Substitutions in a minibinder against a Streptomyces SCP2 domain

The target is an SCP2 sterol-binding domain-containing protein from Streptomyces.

Target sequence: MVAADLRNDAERSLDQLFDWCCAGTGARPPGRPGVFRFVVTTPTGTRTRYVTSTDEGASVLRTAPCPPNSTVTVSQEDLTRLVLGDLRGSLAFATGALQIEGDVFLAMTWIDQLRRGL

Starting minibinder sequence: SREEIVRAVRLADEYLRENGLPYEAASRRLLDYLDGNNDRLMQKFDGNYVIAVPGPDDPSRILLIVVDLDSDRVLGPRYSRR

Modelled complex:
Amino acid sequence: MVAADLRNDAERSLDQLFDWCCAGTGARPPGRPGVFRFVVTTPTGTRTRYVTSTDEGASVLRTAPCPPNSTVTVSQEDLTRLVLGDLRGSLAFATGALQIEGDVFLAMTWIDQLRRGL
Amino acid sequence: SREEIVRAVRLADEYLRENGLPYEAASRRLLDYLDGNNDRLMQKFDGNYVIAVPGPDDPSRILLIVVDLDSDRVLGPRYSRR
């Protein structure tokens, strides 16, 4: 799937976006291992997903395997833009569009790595 | 580069001073960071530097200062707990 197709399909499914992100990180080691709770706001409600990142790769889950290191709150639209490179993460963080609690630097490292595959 | 890191820390400390924020200056920890002894002072995130200053009254409260060296501006402080 090319980057343009992902942008055109991004509003269809949050799970497709997370699957794309996790597949893209499989060949590149993340900064440090972690568990990240993503609280994603959509027009129809809030969706929660957990991303685990280990030496063996990243995966997305509906339930936390352990207490998360970081909680990231973001709209589905903005998350899609972040992944595709259409929204600068540092600006989104500065304006509050991307909210991070817990280990902020660990989360920023992982978010930065999402876009390197593109 | 070390030059960019020094500039970013100076801008963050200027922001603290100009806004009357009673945090200890980030420059006090800069040498430890440059020597590799403080990885919690700052990190680059999507082309900007993010500088972390723990609160004077509650070290679990962290002020995060986002610095843009292309414009020599602070894009915003954000508060975080930990």

All structures and effects on binding described here are computed predictions, not measurements.

1. Predicted binding by the D39S/N48T variant trails that of the starting design. Binder Thr48 keeps the hydrogen bond to target Ser90, and position 39 still only grazes target Phe105. However, binder Gln43 loses its bond to the target Phe105 backbone, and binder Phe45 shifts from target Gly89 and Ser90 toward Phe105 and Thr109, so the cost may be indirect.

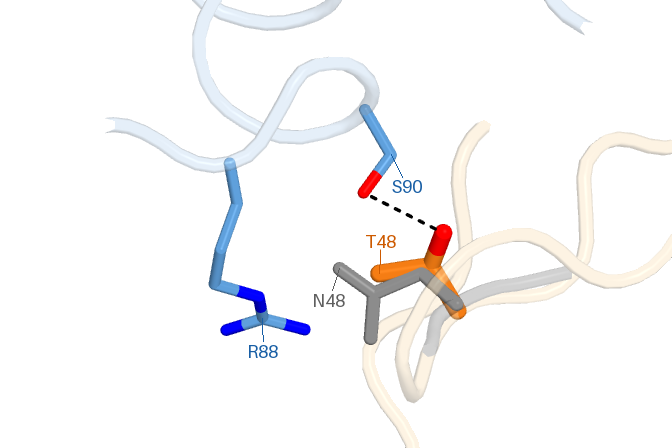
N48T beside target Arg88 and Ser90, with the old side chain gray, the new one orange and target residues blue. Only one of the repeated predictions is pictured each time, with dashes for its possible hydrogen bonds; some don't hold up in repeat predictions, and the text doesn't count them.

2. The M42L/R78Q substitutions boost predicted affinity and are carried forward. On binder strand 4, Gln78 still rests against target Phe93 and Ala94 and adds a hydrogen bond to the Ala94 backbone. Nearby, binder Ser80 gains bonds to target Glu101 and the Ile100 backbone. Binder Leu42, like the methionine, only brushes target Phe105. A better-seated strand 4 is a plausible explanation, although neither substitution is tested alone.

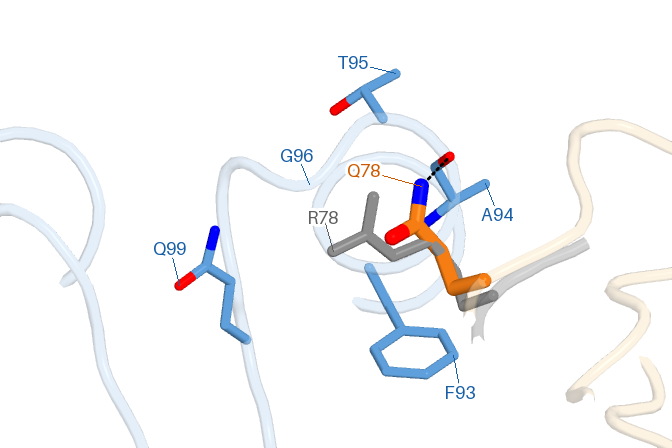
R78Q with target Phe93, Ala94 and Gln99.

3. Modelled affinity after D39G/D68W/S80V is greatly reduced. Binder Val80 contacts target Phe93 and Val104 but lacks the hydroxyl that bonded to Ile100 and Glu101. Backbone bonds from binder Asp46 to target Ser90 and binder Arg81 to target Glu101 also disappear. Binder Trp68 reaches target Leu91, while position 39 stays peripheral. The added hydrophobic contact apparently cannot replace the lost hydrogen bonds.

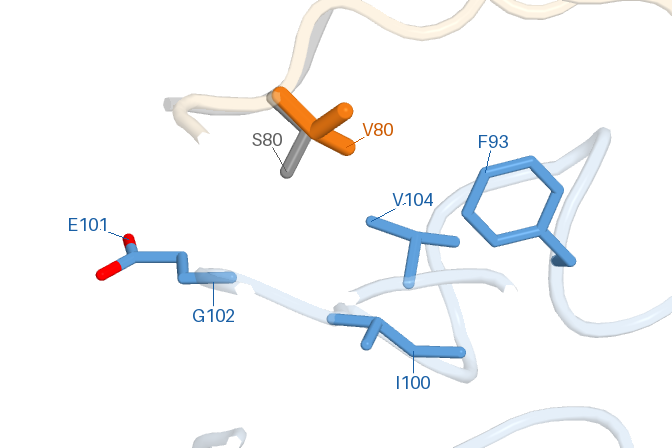
S80V with target Phe93, Ile100, Glu101 and Val104.

4. Computed binding by the R40G/F45P/N48I variant falls far below that of the running best. The variant cannot be placed reliably, so its contacts are unknown. It gives up the binder Phe45 ring, which lay against target Leu98, Met108 and Ile111, and the binder Asn48 amide, which bonded to target Ser90. Either loss could matter.

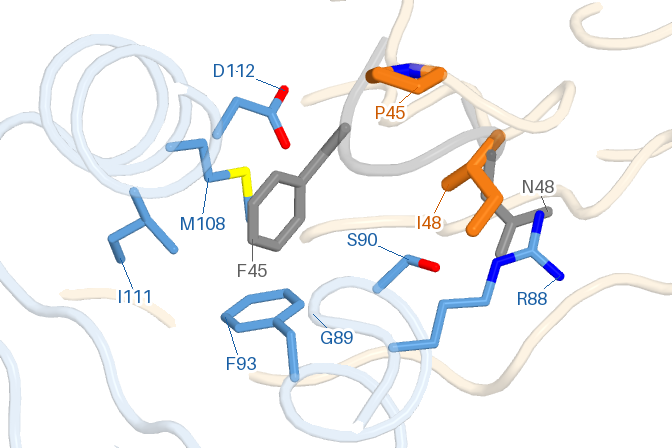
F45P/N48I overlaid on the earlier pose, with target Ser90, Met108 and Ile111.

5. The R17E substitution raises predicted affinity and joins the running best. Position 17 lies in binder helix 1, where neither residue makes lasting contact with the target. The charge reversal might act at a distance or within the binder, but the contacts do not explain the gain.

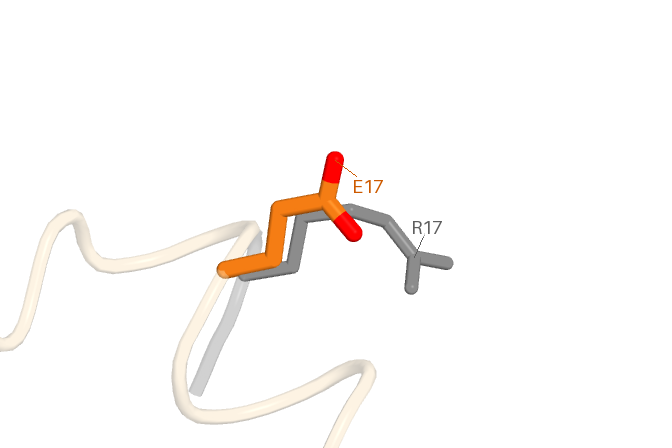
R17E, with no target residue near enough to draw.

6. Expected affinity after K44L/V50I/S80T is reduced. Binder Ile50 covers target Phe105 and Met108 as valine did, and position 44 remains marginal. Binder Thr80 keeps the bond to the target Ile100 backbone and touches Val104, but loses the bond to Glu101. Binder Arg40 also approaches the like-charged target Arg32. The lost bond or this repulsion may contribute.

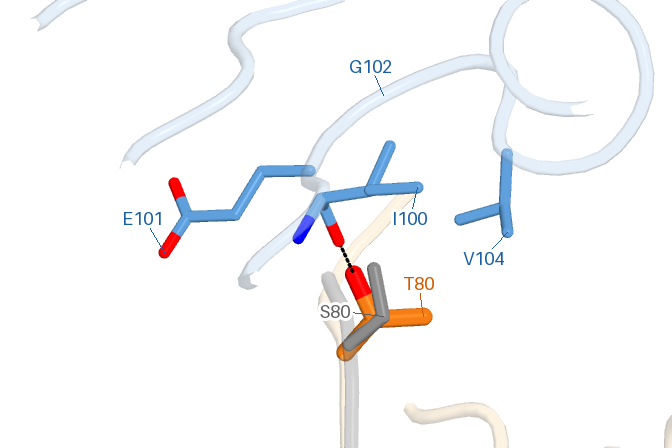
S80T with target Ile100, Glu101 and Val104.

7. Predicted binding by the F45P variant trails that of the running best by a wide margin, and no dependable binding mode emerges. This single substitution shows the importance of binder Phe45. Proline cannot reproduce the ring's reach across target Leu98, Met108 and Ile111, and its lack of a backbone NH may also disturb binder strand 1.

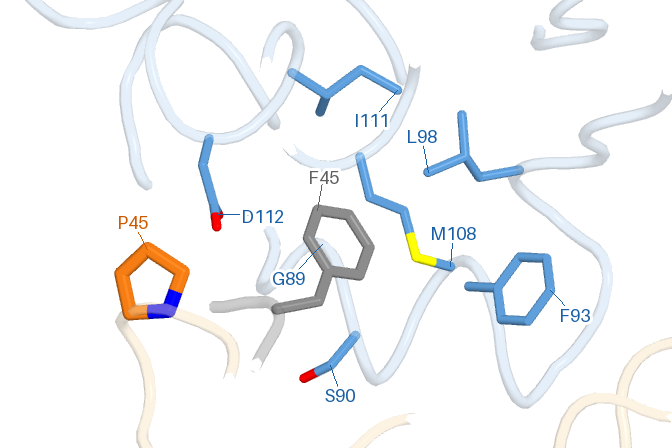
F45P overlaid on the earlier pose, with target Leu98, Met108 and Ile111.

8. The F45H/D46Y/R81L substitutions severely compromise modelled affinity and leave the docking uncertain. All three alter engaged positions. Histidine is smaller and more polar than binder Phe45, the binder Asp46 backbone bonded to target Arg88, Ser90 and Asp112, and the binder Arg81 backbone bonded to target Glu101 and Gly102. Their effects cannot be separated.

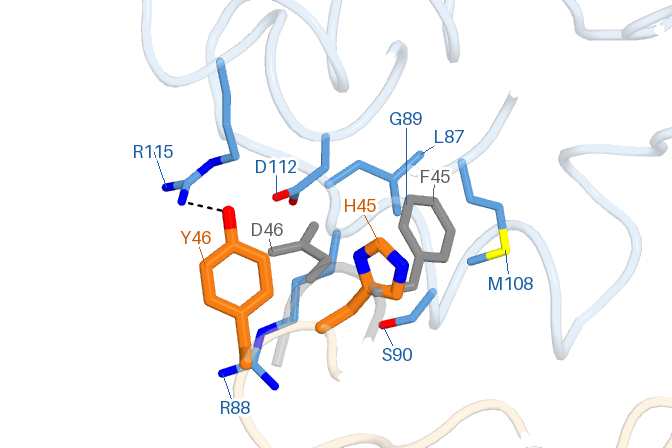
F45H/D46Y with target Arg88, Met108, Asp112 and Arg115.

9. Computed affinity after F45Q/S80D/R81H is sharply reduced, with no trustworthy placement of the binder. Glutamine at position 45 probably suits the hydrophobic patch around target Met108 poorly. Binder Asp80 would also put a negative charge beside target Glu101, where serine made a hydrogen bond.

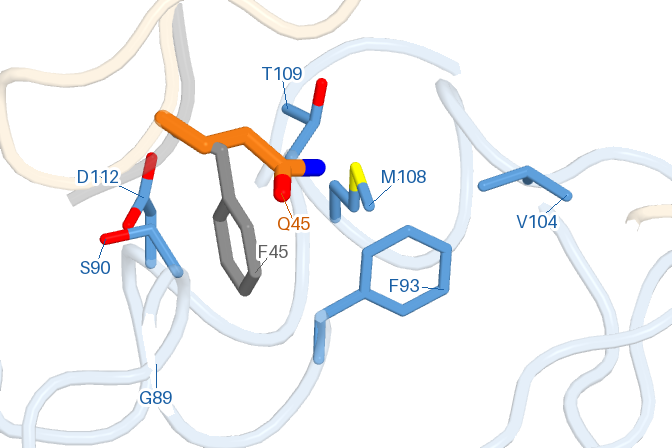
F45Q overlaid on the earlier pose, with target Ser90, Met108 and Asp112.

10. Predicted binding by the V50I/L64H/P77H variant surpasses that of the running best, and all three substitutions are kept. On binder strand 2, the larger Ile50 adds target Phe93 to its contacts with Phe105 and Met108. On strand 3, binder His64 adds target Phe105 to Phe93 and Val104, while binder His77 only skims target Ala94. Binder Phe45 shifts toward target Phe105 and Thr109, and binder Gln43 loses its bond to the target backbone. Fuller coverage of the two target phenylalanines may underlie the gain.

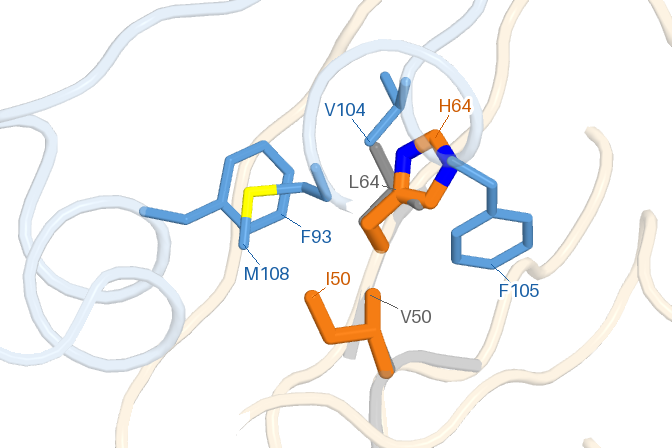
V50I/L64H with target Phe93, Val104, Phe105 and Met108.

11. The N48I/S80Q substitutions compromise expected affinity. Binder Ile48 lies against target Arg88 and Ser90 but cannot make the asparagine's hydrogen bond to Ser90, and binder Asp46 loses its bonds to the target Gly89 and Ser90 backbone. Binder Gln80 trades contact with target Glu101 for a bond to the Gly102 backbone, which seems insufficient compensation.

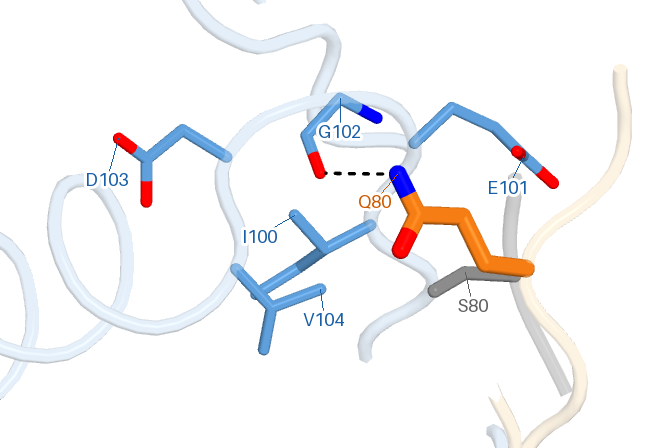
S80Q with target Glu101, Gly102 and Asp103.

12. Modelled affinity after F45P/P54A/S80Q is reduced. Binder Phe45 spanned target Phe105, Met108, Thr109 and Asp112, whereas proline retains only Asp112. Binder Gln80 leans on target Val104, and the backbone bond between binder Arg81 and target Gly102 breaks. Position 54 lies outside the interface, so the losses on strands 1 and 4 are the likelier causes.

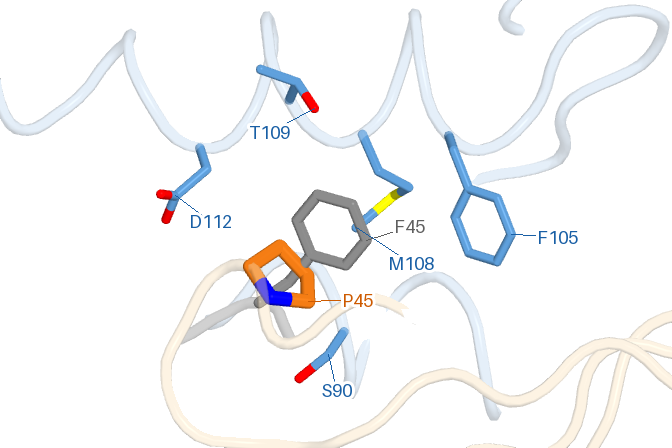
F45P with target Phe105, Met108, Thr109 and Asp112.

13. Computed binding by the E14A/S80Q variant trails that of the running best. Position 14, in binder helix 1, has no stable target contact before or after, and binder Gln80 engages the target only faintly. Binder Arg81 gains a salt bridge to target Glu101 but loses its backbone bond to Gly102, and binder Asp46 loses its bonds to the target Gly89 and Ser90 backbone. The new charge pair apparently does not offset these losses.

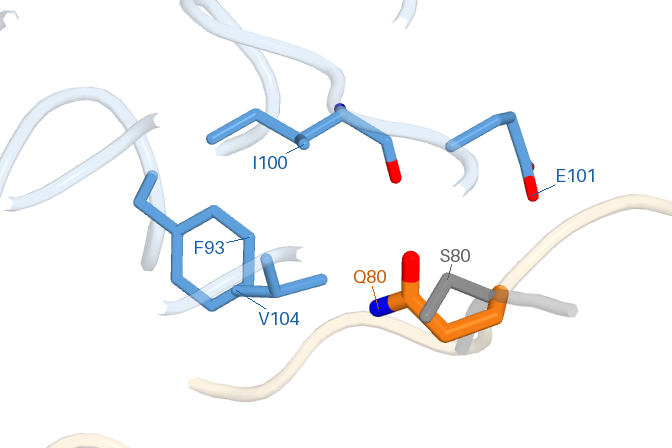
S80Q with target Phe93, Ile100, Glu101 and Val104.

14. The F45P/S80Q substitutions lower predicted affinity. Binder Pro45 touches target Met108 and Asp112 but no longer reaches Phe105 or Thr109. The binder Gln80 side chain bonds to the target Gly102 backbone while binder Arg81 lets go of it, suggesting that glutamine displaces an interaction instead of adding one.

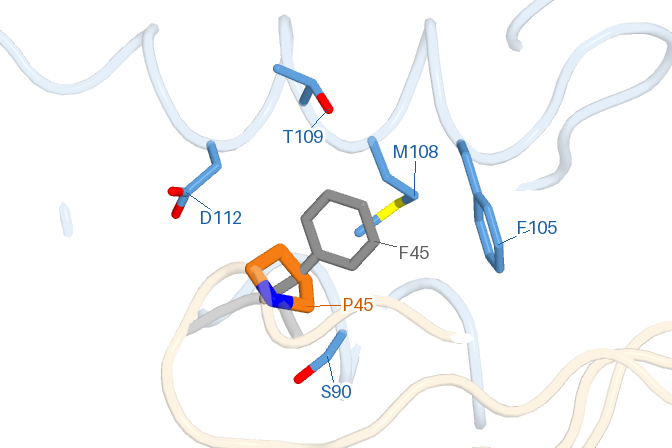
F45P with target Phe105, Met108 and Asp112.

15. Expected affinity after R40Y is essentially unchanged, and the substitution is not kept. In this binder loop, tyrosine settles against target Phe105, which arginine only grazed. The extra aromatic contact seems to add little, perhaps because other binder residues already cover that ring.

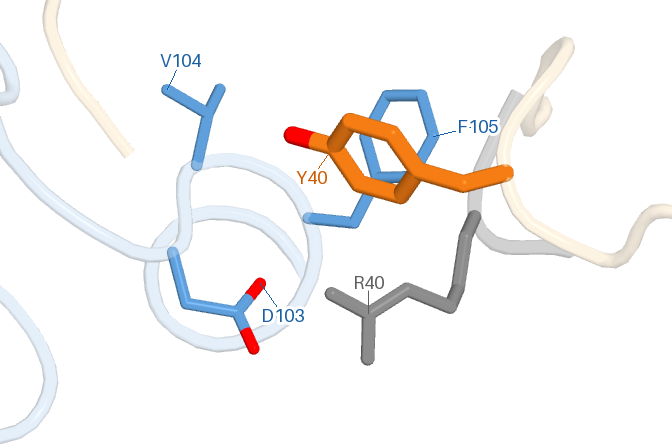
R40Y with target Asp103, Val104 and Phe105.

16. Predicted binding by the K44L variant resembles that of the running best, which is retained. Neither residue at this strand 1 position contacts the target consistently. Binder Asp46 loses a bond to the target Ser90 backbone and binder Ala52 parts from target Phe105, without evident cost.

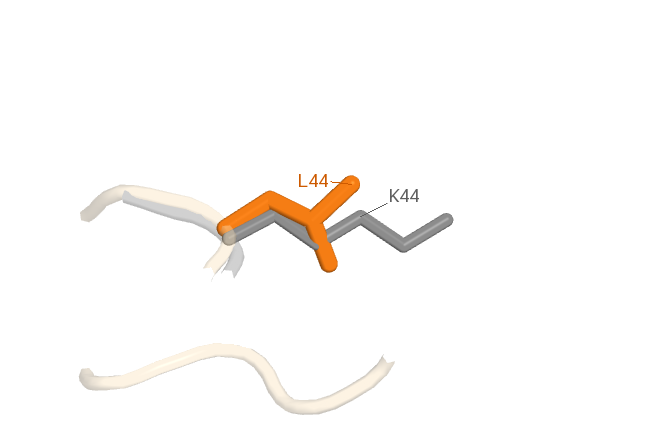
K44L, with no target residue near enough to draw.

17. The R40F/F45P/Y79E substitutions compromise modelled affinity. Binder positions 40 and 79 stay at the fringe, and binder Pro45 scarcely reaches target Asp112 and Arg116. Binder Lys44 forms a salt bridge with target Asp112 and binder Leu42 meets target Phe105. These gains appear too small to replace the ring at position 45 and the lost bonds from binder Asp46 to the target backbone.

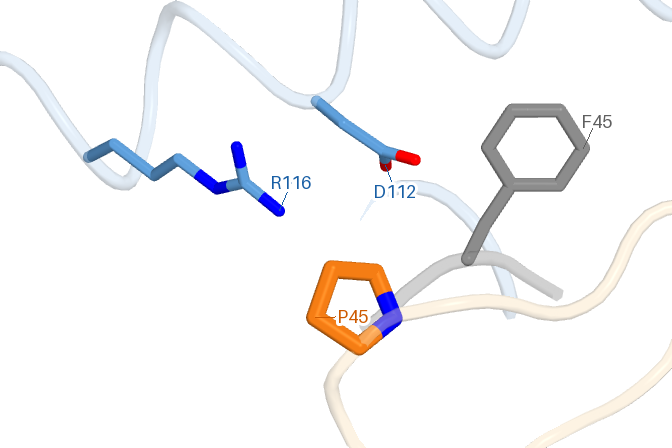
F45P with target Asp112 and Arg116, the old binder overlaid on the new pose.

18. Computed affinity after D39H is about the same, and the binder keeps Asp39. Both residues make only glancing contact with target Phe105, consistent with a loop position that contributes little to the interface.

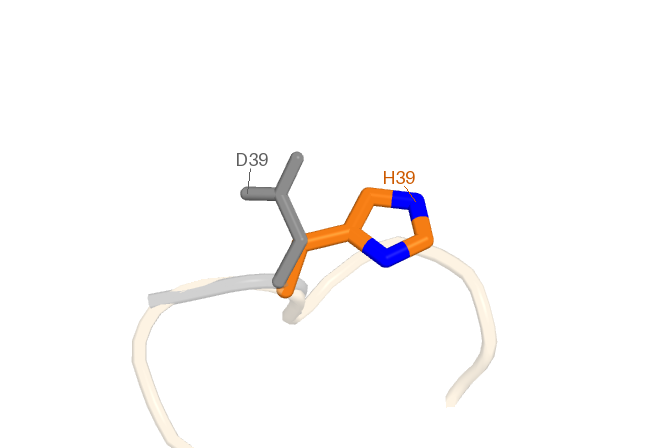
D39H, with no target residue near enough to draw.

19. Predicted binding by the R40Y/S80Q variant falls short of that of the running best. Binder Gln80 keeps contact with target Glu101 and bonds to the Gly102 backbone, but binder Arg81 loses its own bond there. Binder Asp46 also loses its bonds to the target Gly89 and Ser90 backbone. Because R40Y alone is neutral in round 15, S80Q is the probable cause.

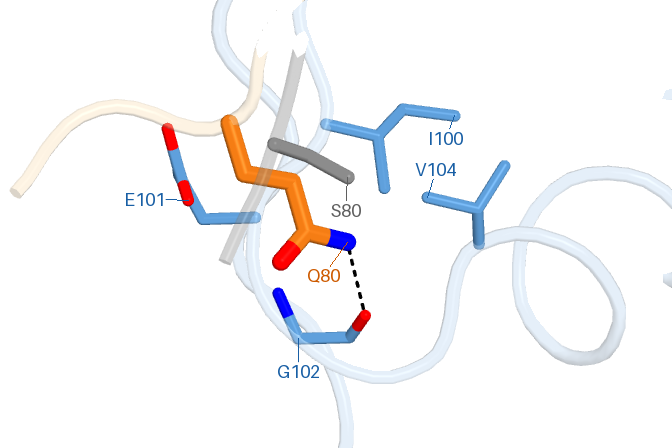
S80Q with target Ile100, Glu101, Gly102 and Val104.

The best design is that of round 10, carrying R17E/M42L/V50I/L64H/P77H/R78Q. Its interface is confidently modelled, and it is predicted to bind far better than the starting design.

Final sequence: SREEIVRAVRLADEYLEENGLPYEAASRRLLDYLDGNNDRLLQKFDGNYIIAVPGPDDPSRILHIVVDLDSDRVLGHQYSRR

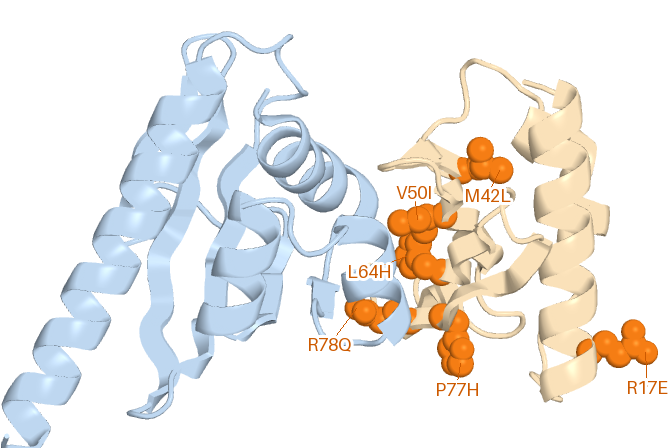
The final complex, with the target pale blue, the binder pale orange and side chains that differ from the start as orange spheres.

The predictions favor a binder sheet that covers target Phe93, Val104, Phe105 and Met108, with hydrogen bonds on either side. Binder Phe45 supplies a large hydrophobic ring, and every variant with proline, histidine or glutamine there fares worse. Binder Gln43, Ile50, Ala52, His64 and Val66 complete the packing, although Ile50 and His64 are favored only as part of a combined change.

On one side, the predictions favor short polar residues, binder Asp46 and Asn48, bonding to the target segment from Arg88 to Ser90. On the other, they favor a neutral amide at binder Gln78, which finally bonds to the backbone of target Phe93, Leu98 and Ile100. A small binder Ser80 accompanies the backbone bonds from binder Arg81 to target Glu101 and Gly102. Every variant replacing that serine does worse, though always alongside other substitutions.

Away from the interface, binder Glu17 is favored for reasons the contacts leave open, while the single substitutions at positions 39, 40 and 44 bring no predicted gain. The changes to avoid are removing the phenyl ring at position 45, enlarging position 80, and trading the flanking hydrogen bonds for hydrophobic bulk.